A binder for the molybdopterin synthase sulfur carrier subunit of an FCB group bacterium faces a chemically mixed surface. Aromatic and aliphatic side chains lie exposed on strands and loops, with charged and polar groups close by, so covering the former risks stripping water from the latter. All structures and outcomes described here are computed, and none has been measured experimentally.

The target sequence is: MNIKTLFFATCRDIVGEREVSLEMAEGTTVRDLIELISSENPSFRSMEASLMVSVNQKYVDRMEVLNDGDEVAFIPPVSGG

The starting design, a helical minibinder of 70 residues, is: MTNLERLREHLKQIKGLAFAGDMAGARRIYRLAQKTLKKIDREAREEGMDDEDKREARIARRIIKQLVSQ

Folding the sequences together gives this model.
């Protein structure tokens, strides 16, 4: 399945892109998506606990199961956090 | 601190208060967030705002509304 990810501010700086399309296995959760991104971008891992995550512009927790065509946005923490 | 950074802080606060069951507190912060969003909207119209920043603000606005509407 294809997941559209949006990276804002610090997240964009770490990943080097504003938006990427990722191919993921069926049944992938938000947590699994974060792990994939963190494995490719070590600096992303250091901030992942503080991220606000949305799926299709709705707040979700890390256990949310993703579906084909979902839009996942990562909103970074306020500095100092 | 930019208005967008302030909005991120509001979002974090609202999430924490809503998850703790303090909906009165969450709604109180929501009123501050509405003021910040008004400033962001004005900045976008008058100064021009990066499309990425506009998209982030739009998403944050929807999440905040969801969290206080429980």
């Amino acid at each position: 399945m294809n997941i559209k990810t949006l990276f804002f501010a610090t997240c964009r700086d770490i990943v080097g892109e504003r938006e990427v399309s990722l191919e993921m296995a069926e049944g992938t959760t938000v947590r699994d998506l974060i792990e994939l991104i963190s494995s490719e971008n070590p600096s992303f891992r250091s901030m992942e606990a503080s991220l606000m995550v949305s799926v299709n512009q709705k707040y979700v927790d890390r256990m949310e199961v993703l579906n084909d065509g979902d839009e996942v946005a990562f909103i970074p923490p306020v500095s100092g956090g | 601190m930019t208005n967008l950074e302030r909005l991120r802080e509001h979002l974090k606060q609202i999430k924490g208060l809503a998850f703790a069951g303090d909906m009165a507190g969450a709604r109180r912060i929501y009123r501050l967030a509405q003021k910040t969003l008004k400033k962001i909207d004005r900045e976008a119209r008058e100064e021009g705002m990066d499309d990425e920043d506009k998209r982030e603000a739009r998403i944050a606005r929807r999440i905040i509304k969801q969290l206080v509407s429980q």

Each mutant is made from, and compared with, the working design, meaning the best-ranked binder so far. Mutations are carried forward only where stated.

## Mutant 1: Glu52→Ser and Arg62→Lys

In binder helix 3, Glu52 lies against target Phe8, Arg12 and Arg18, forming a salt bridge with Arg12 and a hydrogen bond to the Ala9 backbone. Binder Arg62 hydrogen-bonds to target Gln57. The mutant ranks better and becomes the working design. Ser52 hydrogen-bonds to target Arg12, Lys62 preserves the bond to Gln57, and binder Lys15 gains one to target Tyr59. Serine may be cheaper to desolvate than glutamate, but neither mutation is tested alone.

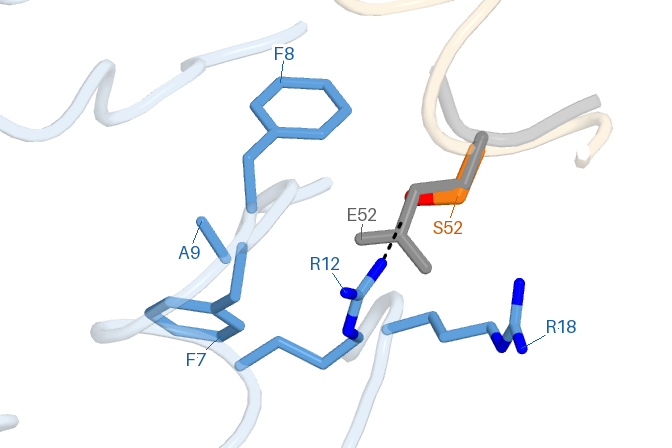
Glu52→Ser beside target Phe8, Ala9, Arg12 and Arg18, with the old side chain gray, the new one orange and target residues blue. Only one of the repeated predictions is pictured each time, with dashes for its possible hydrogen bonds; the discussion ignores those that don't recur across predictions.

## Mutant 2: Arg8→Val and Lys15→Leu

In helix 1, Arg8 rests on target Pro76, while Lys15 meets target Met52 and hydrogen-bonds to Tyr59. The mutant scores far below the working design and cannot be placed reliably on the target. Lost reach or polarity at either position could be responsible.

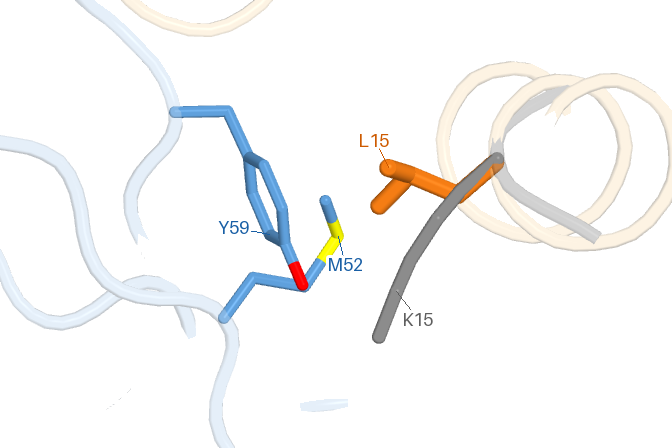
Lys15→Leu, overlaid on the earlier design's pose, with target Met52 and Tyr59.

## Mutant 3: Glu5→Gln and Lys62→Arg

Glu5, in helix 1, hydrogen-bonds to target Ser79, as Lys62 does to target Gln57. The ranking is essentially unchanged. Gln5 only grazes target Val78 and binder Leu11 leaves target Ile75, while Arg62 keeps the bond to Gln57. Either basic residue appears able to serve that amide.

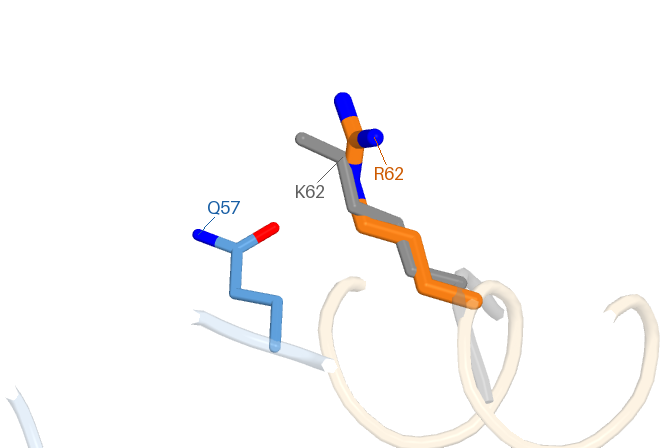
Lys62→Arg next to target Gln57.

## Mutant 4: Glu56→Asn

Glu56, in helix 3, lies against Phe8 on a target strand. This single mutation is expected to reduce affinity greatly, and no dependable binding geometry emerges. Asparagine is a methylene shorter and uncharged, so it may cover the ring less well or forfeit attraction to nearby target arginines.

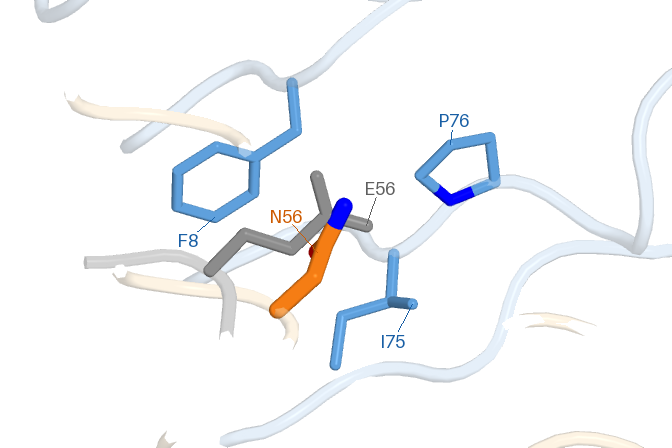
Glu56→Asn, superimposed on the earlier pose, with target Phe8, Ile75 and Pro76.

## Mutant 5: Ile59→Glu

One helical turn along, Ile59 also contacts target Phe8. The glutamate mutant ranks far worse, and its placement is uncertain. Burying a carboxylate in place of a hydrocarbon probably carries a desolvation cost that the aromatic ring cannot repay.

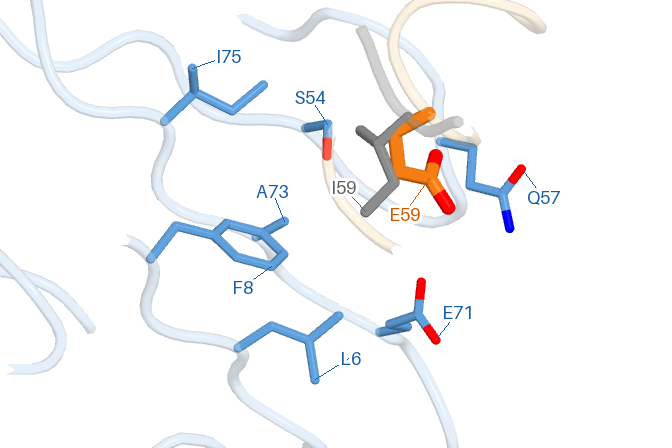
Ile59→Glu, laid onto the earlier pose, among target Leu6, Phe8, Gln57 and Ile75.

## Mutant 6: Asp41→Glu and Met49→Leu

Neither Asp41 in helix 2 nor Met49 in the following loop touches the target consistently. The mutant scores about level with the working design. The new side chains also stay off the interface, which likely explains why these conservative exchanges matter little.

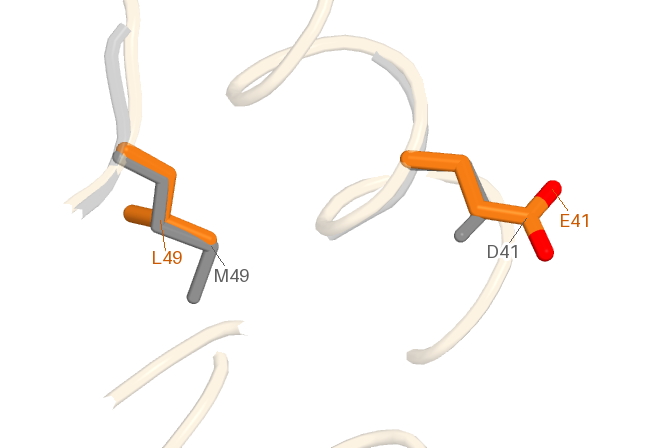
Asp41→Glu and Met49→Leu, with no target residue near enough to draw.

## Mutant 7: Lys15→Arg and Arg45→Glu

Lys15 engages target Met52 and Tyr59, whereas Arg45, in helix 2, has no regular target partner. By the score, the mutant is inferior. Arg15 reproduces the lysine's interactions, Glu45 remains off the interface, and binder Arg8 loses target Pro76. These contacts offer no clear explanation.

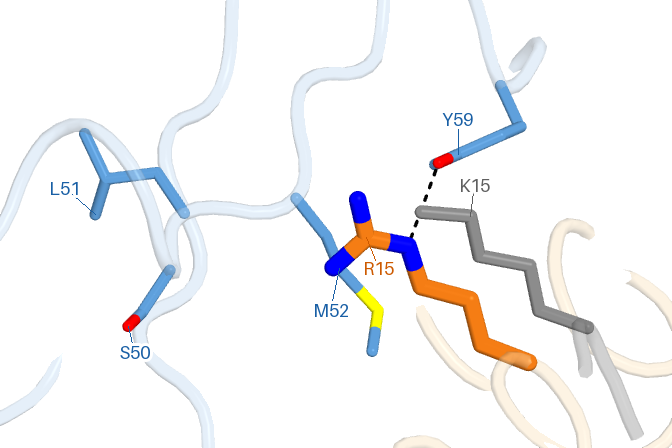
Lys15→Arg near target Ser50, Leu51, Met52 and Tyr59.

## Mutant 8: Lys15→Glu and Lys62→Asn

Both lysines make hydrogen bonds to the target, Lys15 to Tyr59 and Lys62 to Gln57. Replacing them leaves the rank about the same. Glu15 and Asn62 retain those bonds and the accompanying packing, suggesting that neither position needs a positive charge. Binder Arg8 again loses target Pro76, so that loss alone is unlikely to explain mutant 7.

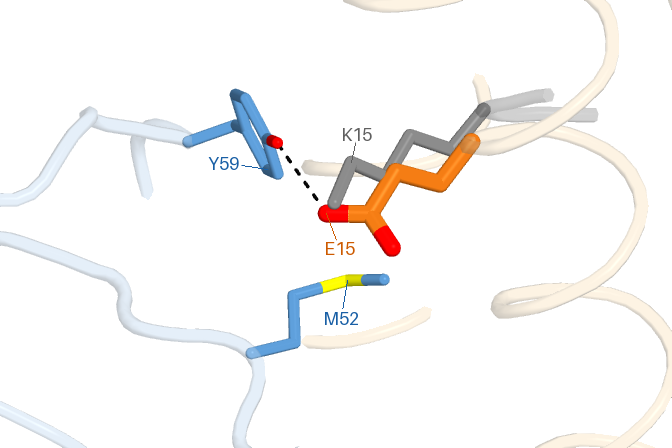
Lys15→Glu against target Met52 and Tyr59.

## Mutant 9: Leu11→Ala and Ala60→Ile

Leu11, in helix 1, touches target Met52 and Ile75, while Ala60, in helix 3, makes no lasting contact. Together the mutations are expected to enhance affinity, and both enter the working design. Ala11 still meets target Met52, and Ile60 takes over the contact with Ile75. Shifting nonpolar bulk between helices may improve the fit, although the separate contributions are unknown.

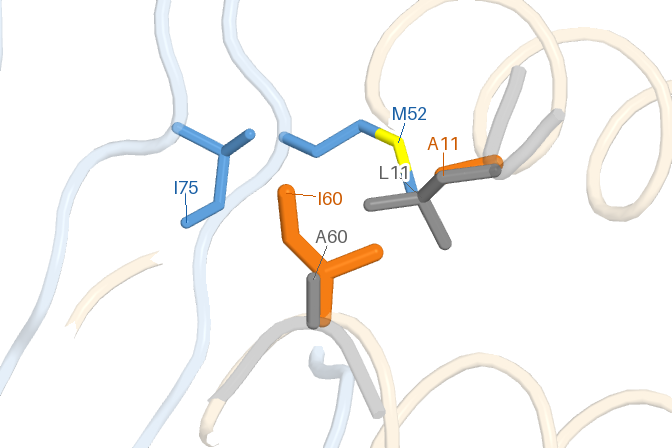
Leu11→Ala and Ala60→Ile with target Met52 and Ile75.

## Mutant 10: Gln34→Glu and Leu67→Phe

Gln34 sits off the interface in helix 2, and Leu67, near the end of helix 3, leans on target Tyr59. No appreciable change in rank follows. Phe67 meets the same tyrosine, Glu34 finds no target partner, and binder Gln66 loses target Lys58. An aromatic ring seems to add little here.

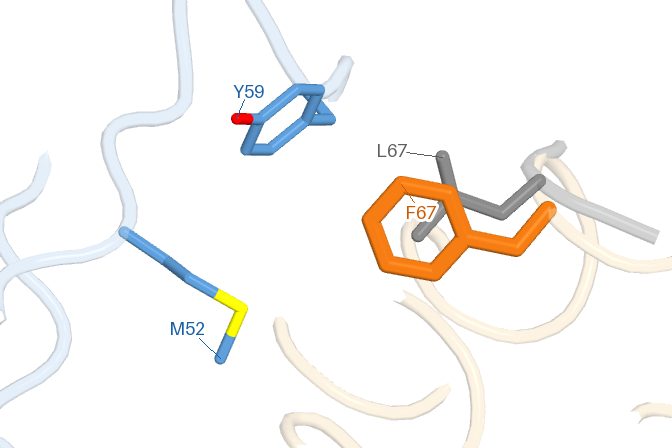
Leu67→Phe beside target Met52 and Tyr59.

## Mutant 11: Arg8→Thr and Arg55→Asn

Arg8 contacts target Pro76. Arg55, in helix 3, lies on target Leu6 and forms salt bridges with Glu19 and Glu71, despite the like charge of target Lys4 nearby. This mutant ranks worse. Thr8 touches target Val78, Asn55 merely brushes target Leu6 and Phe8, and binder Arg58 gains a hydrogen bond to target Gln57. The lost salt bridges are a plausible cause, though Thr8 may contribute.

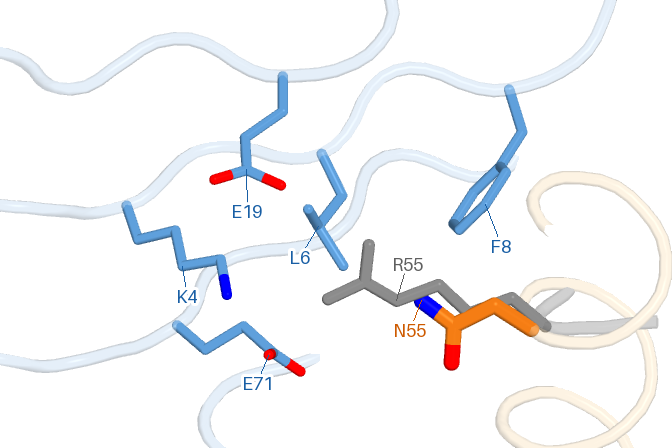
Arg55→Asn with target Lys4, Leu6, Phe8, Glu19 and Glu71.

## Mutant 12: Phe19→Tyr and Glu56→Tyr

Phe19, in helix 1, sits against target Tyr59, and Glu56 against target Phe8. The pair of tyrosines scores below the working design. Tyr19 scarcely reaches its partner, whereas Tyr56 touches target Phe8 and Ile75, and binder Arg8 also gains Ile75. Weaker packing at position 19 or the lost charge at 56 may outweigh the added contacts.

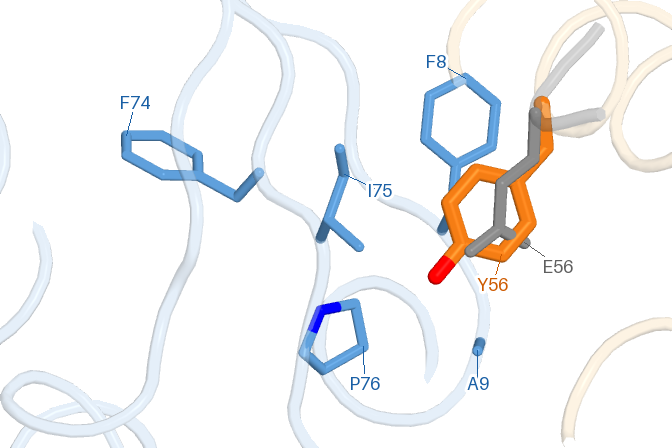
Glu56→Tyr near target Phe8, Ile75 and Pro76.

## Mutant 13: Lys12→Phe

Lys12, in helix 1, makes only glancing contact with target Met52. Phenylalanine is superior by the score and joins the working design. Its ring lies against target Met52, Ile75, Pro76 and Pro77. Binder Ile59 gains target Gln57, binder Ile63 gains target Met52, and binder Arg8 trades target Pro76 for Ile75. The benefit belongs to this one mutation and probably comes from covering a nonpolar patch that lysine left exposed.

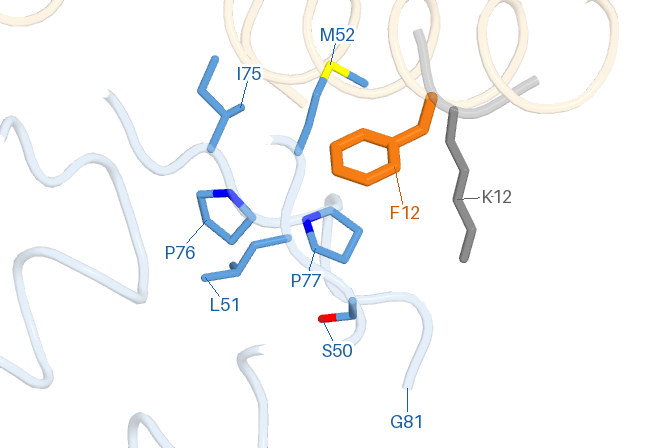
Lys12→Phe among target Met52, Ile75, Pro76 and Pro77.

## Mutant 14: Arg8→His and Glu56→Asp

Arg8 now rests on target Ile75 and Val78, and Glu56 remains on target Phe8. The mutations are predicted to reduce affinity. His8 adds target Phe8 to its contacts, Asp56 retains it, and binder Ser52 and Asp53 form polar interactions with target Arg18. However, binder Ile60 moves from target Ile75 to Phe8, binder Ala11 loses target Met52, and binder Arg55 loses its salt bridge to target Glu71. The shorter side chains may shift the binder unfavorably.

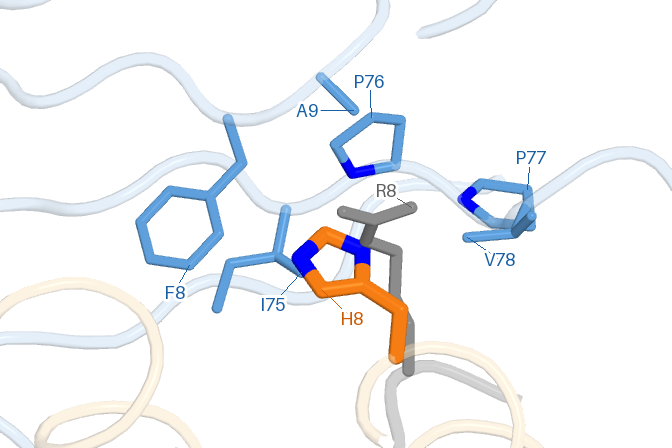
Arg8→His with target Phe8, Ile75 and Val78.

## Mutant 15: Ile63→Phe

Ile63, in helix 3, fits against target Met52, Ser54 and Tyr59. With phenylalanine there, the binder ranks far worse. Phe63 keeps these partners and adds target Lys58 and a backbone hydrogen bond with Gln57. Binder Phe12 exchanges target Ile75 for Leu51 and binder Ile59 gains target Ala73, while binder Lys15 and Gln66 lose packing against target Met52 and Tyr59, respectively. The larger ring probably displaces its neighbors.

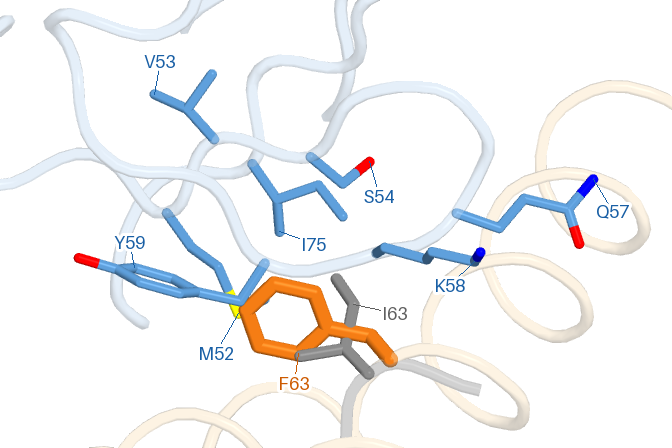
Ile63→Phe amid target Met52, Ser54, Gln57, Lys58 and Tyr59.

## Mutant 16: Phe12→Val and Ile59→Thr

Phe12 covers target Met52 and Ile75 through Pro77, and Ile59 contacts target Phe8 and Gln57. The mutant scores far below the working design. Val12 only skims target Met52, Thr59 makes marginal contact with target Phe8, Ser54, Gln57 and Ile75, and binder Ile63 loses target Met52. Reduced hydrophobic burial at either or both sites is the likely reason.

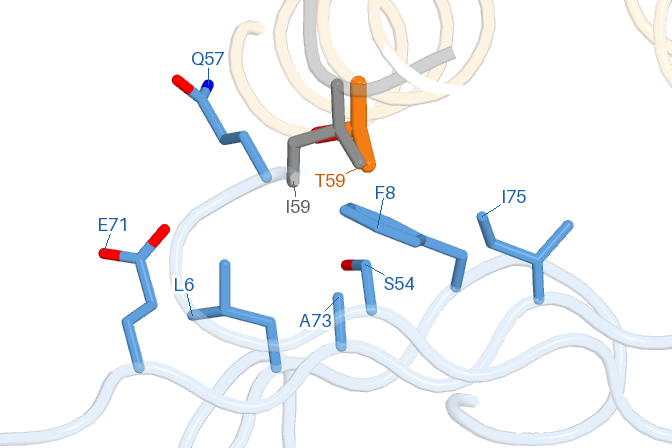
Ile59→Thr near target Phe8, Ser54, Gln57 and Ile75.

## Mutant 17: Phe12→Leu and Gln66→Val

Phe12 occupies the same nonpolar patch, while Gln66, in helix 3, lies along target Lys58 and Tyr59 and hydrogen-bonds to the latter's backbone. A large reduction in affinity is predicted. Leu12 touches only target Pro77 and Val78, and Val66 disengages. Binder Arg8 and Leu67 lose target Val78 and Tyr59, respectively. Poorer coverage of the patch and the missing hydrogen bond may both contribute.

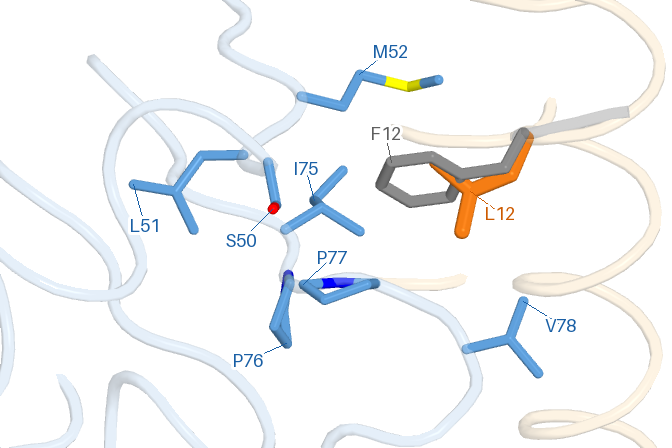
Phe12→Leu with target Met52, Ile75, Pro76, Pro77 and Val78.

## The final design and what the target favors

The best design overall is mutant 13, which carries Leu11→Ala, Lys12→Phe, Glu52→Ser, Ala60→Ile and Arg62→Lys. It ranks far better than the start, and its interface is predicted with confidence.

Its sequence is: MTNLERLREHAFQIKGLAFAGDMAGARRIYRLAQKTLKKIDREAREEGMDDSDKREARIIRKIIKQLVSQ

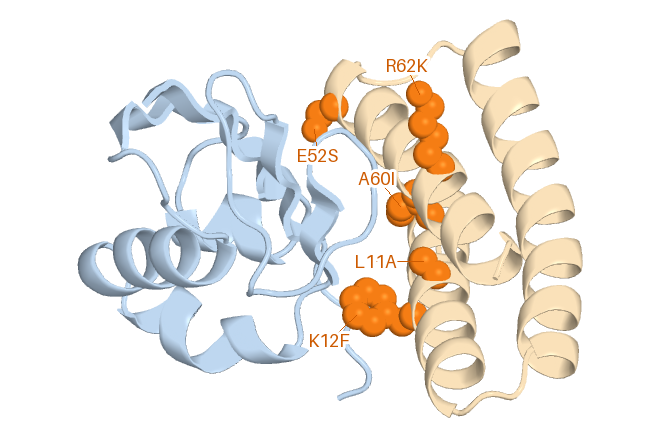
The final complex, with the target pale blue, the binder pale orange and side chains that differ from the start as orange spheres.

The predictions favor a closely fitted hydrophobic center. Binder position 12 does best with phenylalanine over target Met52 and Ile75 through Pro77. Isoleucines at binder positions 59, 60 and 63 cover target Phe8, Ile75 and Met52, with a small residue at 11 accompanying Ile60. Nonpolar side chains at binder positions 19 and 67 meet target Tyr59.

Around this center, the favored binder pairs Ser52 with target Arg12, Arg55 with target Glu19 and Glu71, and Gln66 with the target Tyr59 backbone. It also keeps its own Arg8, although the evidence for all of these comes from paired mutations. Glutamate is the best residue tried at binder position 56, whereas 15 and 62 appear to accept hydrogen-bonding side chains of differing charge. The predictions argue against shrinking binder Phe12, shortening Glu56, making position 59 polar or placing a bulky ring at 63, even when that ring adds contacts of its own.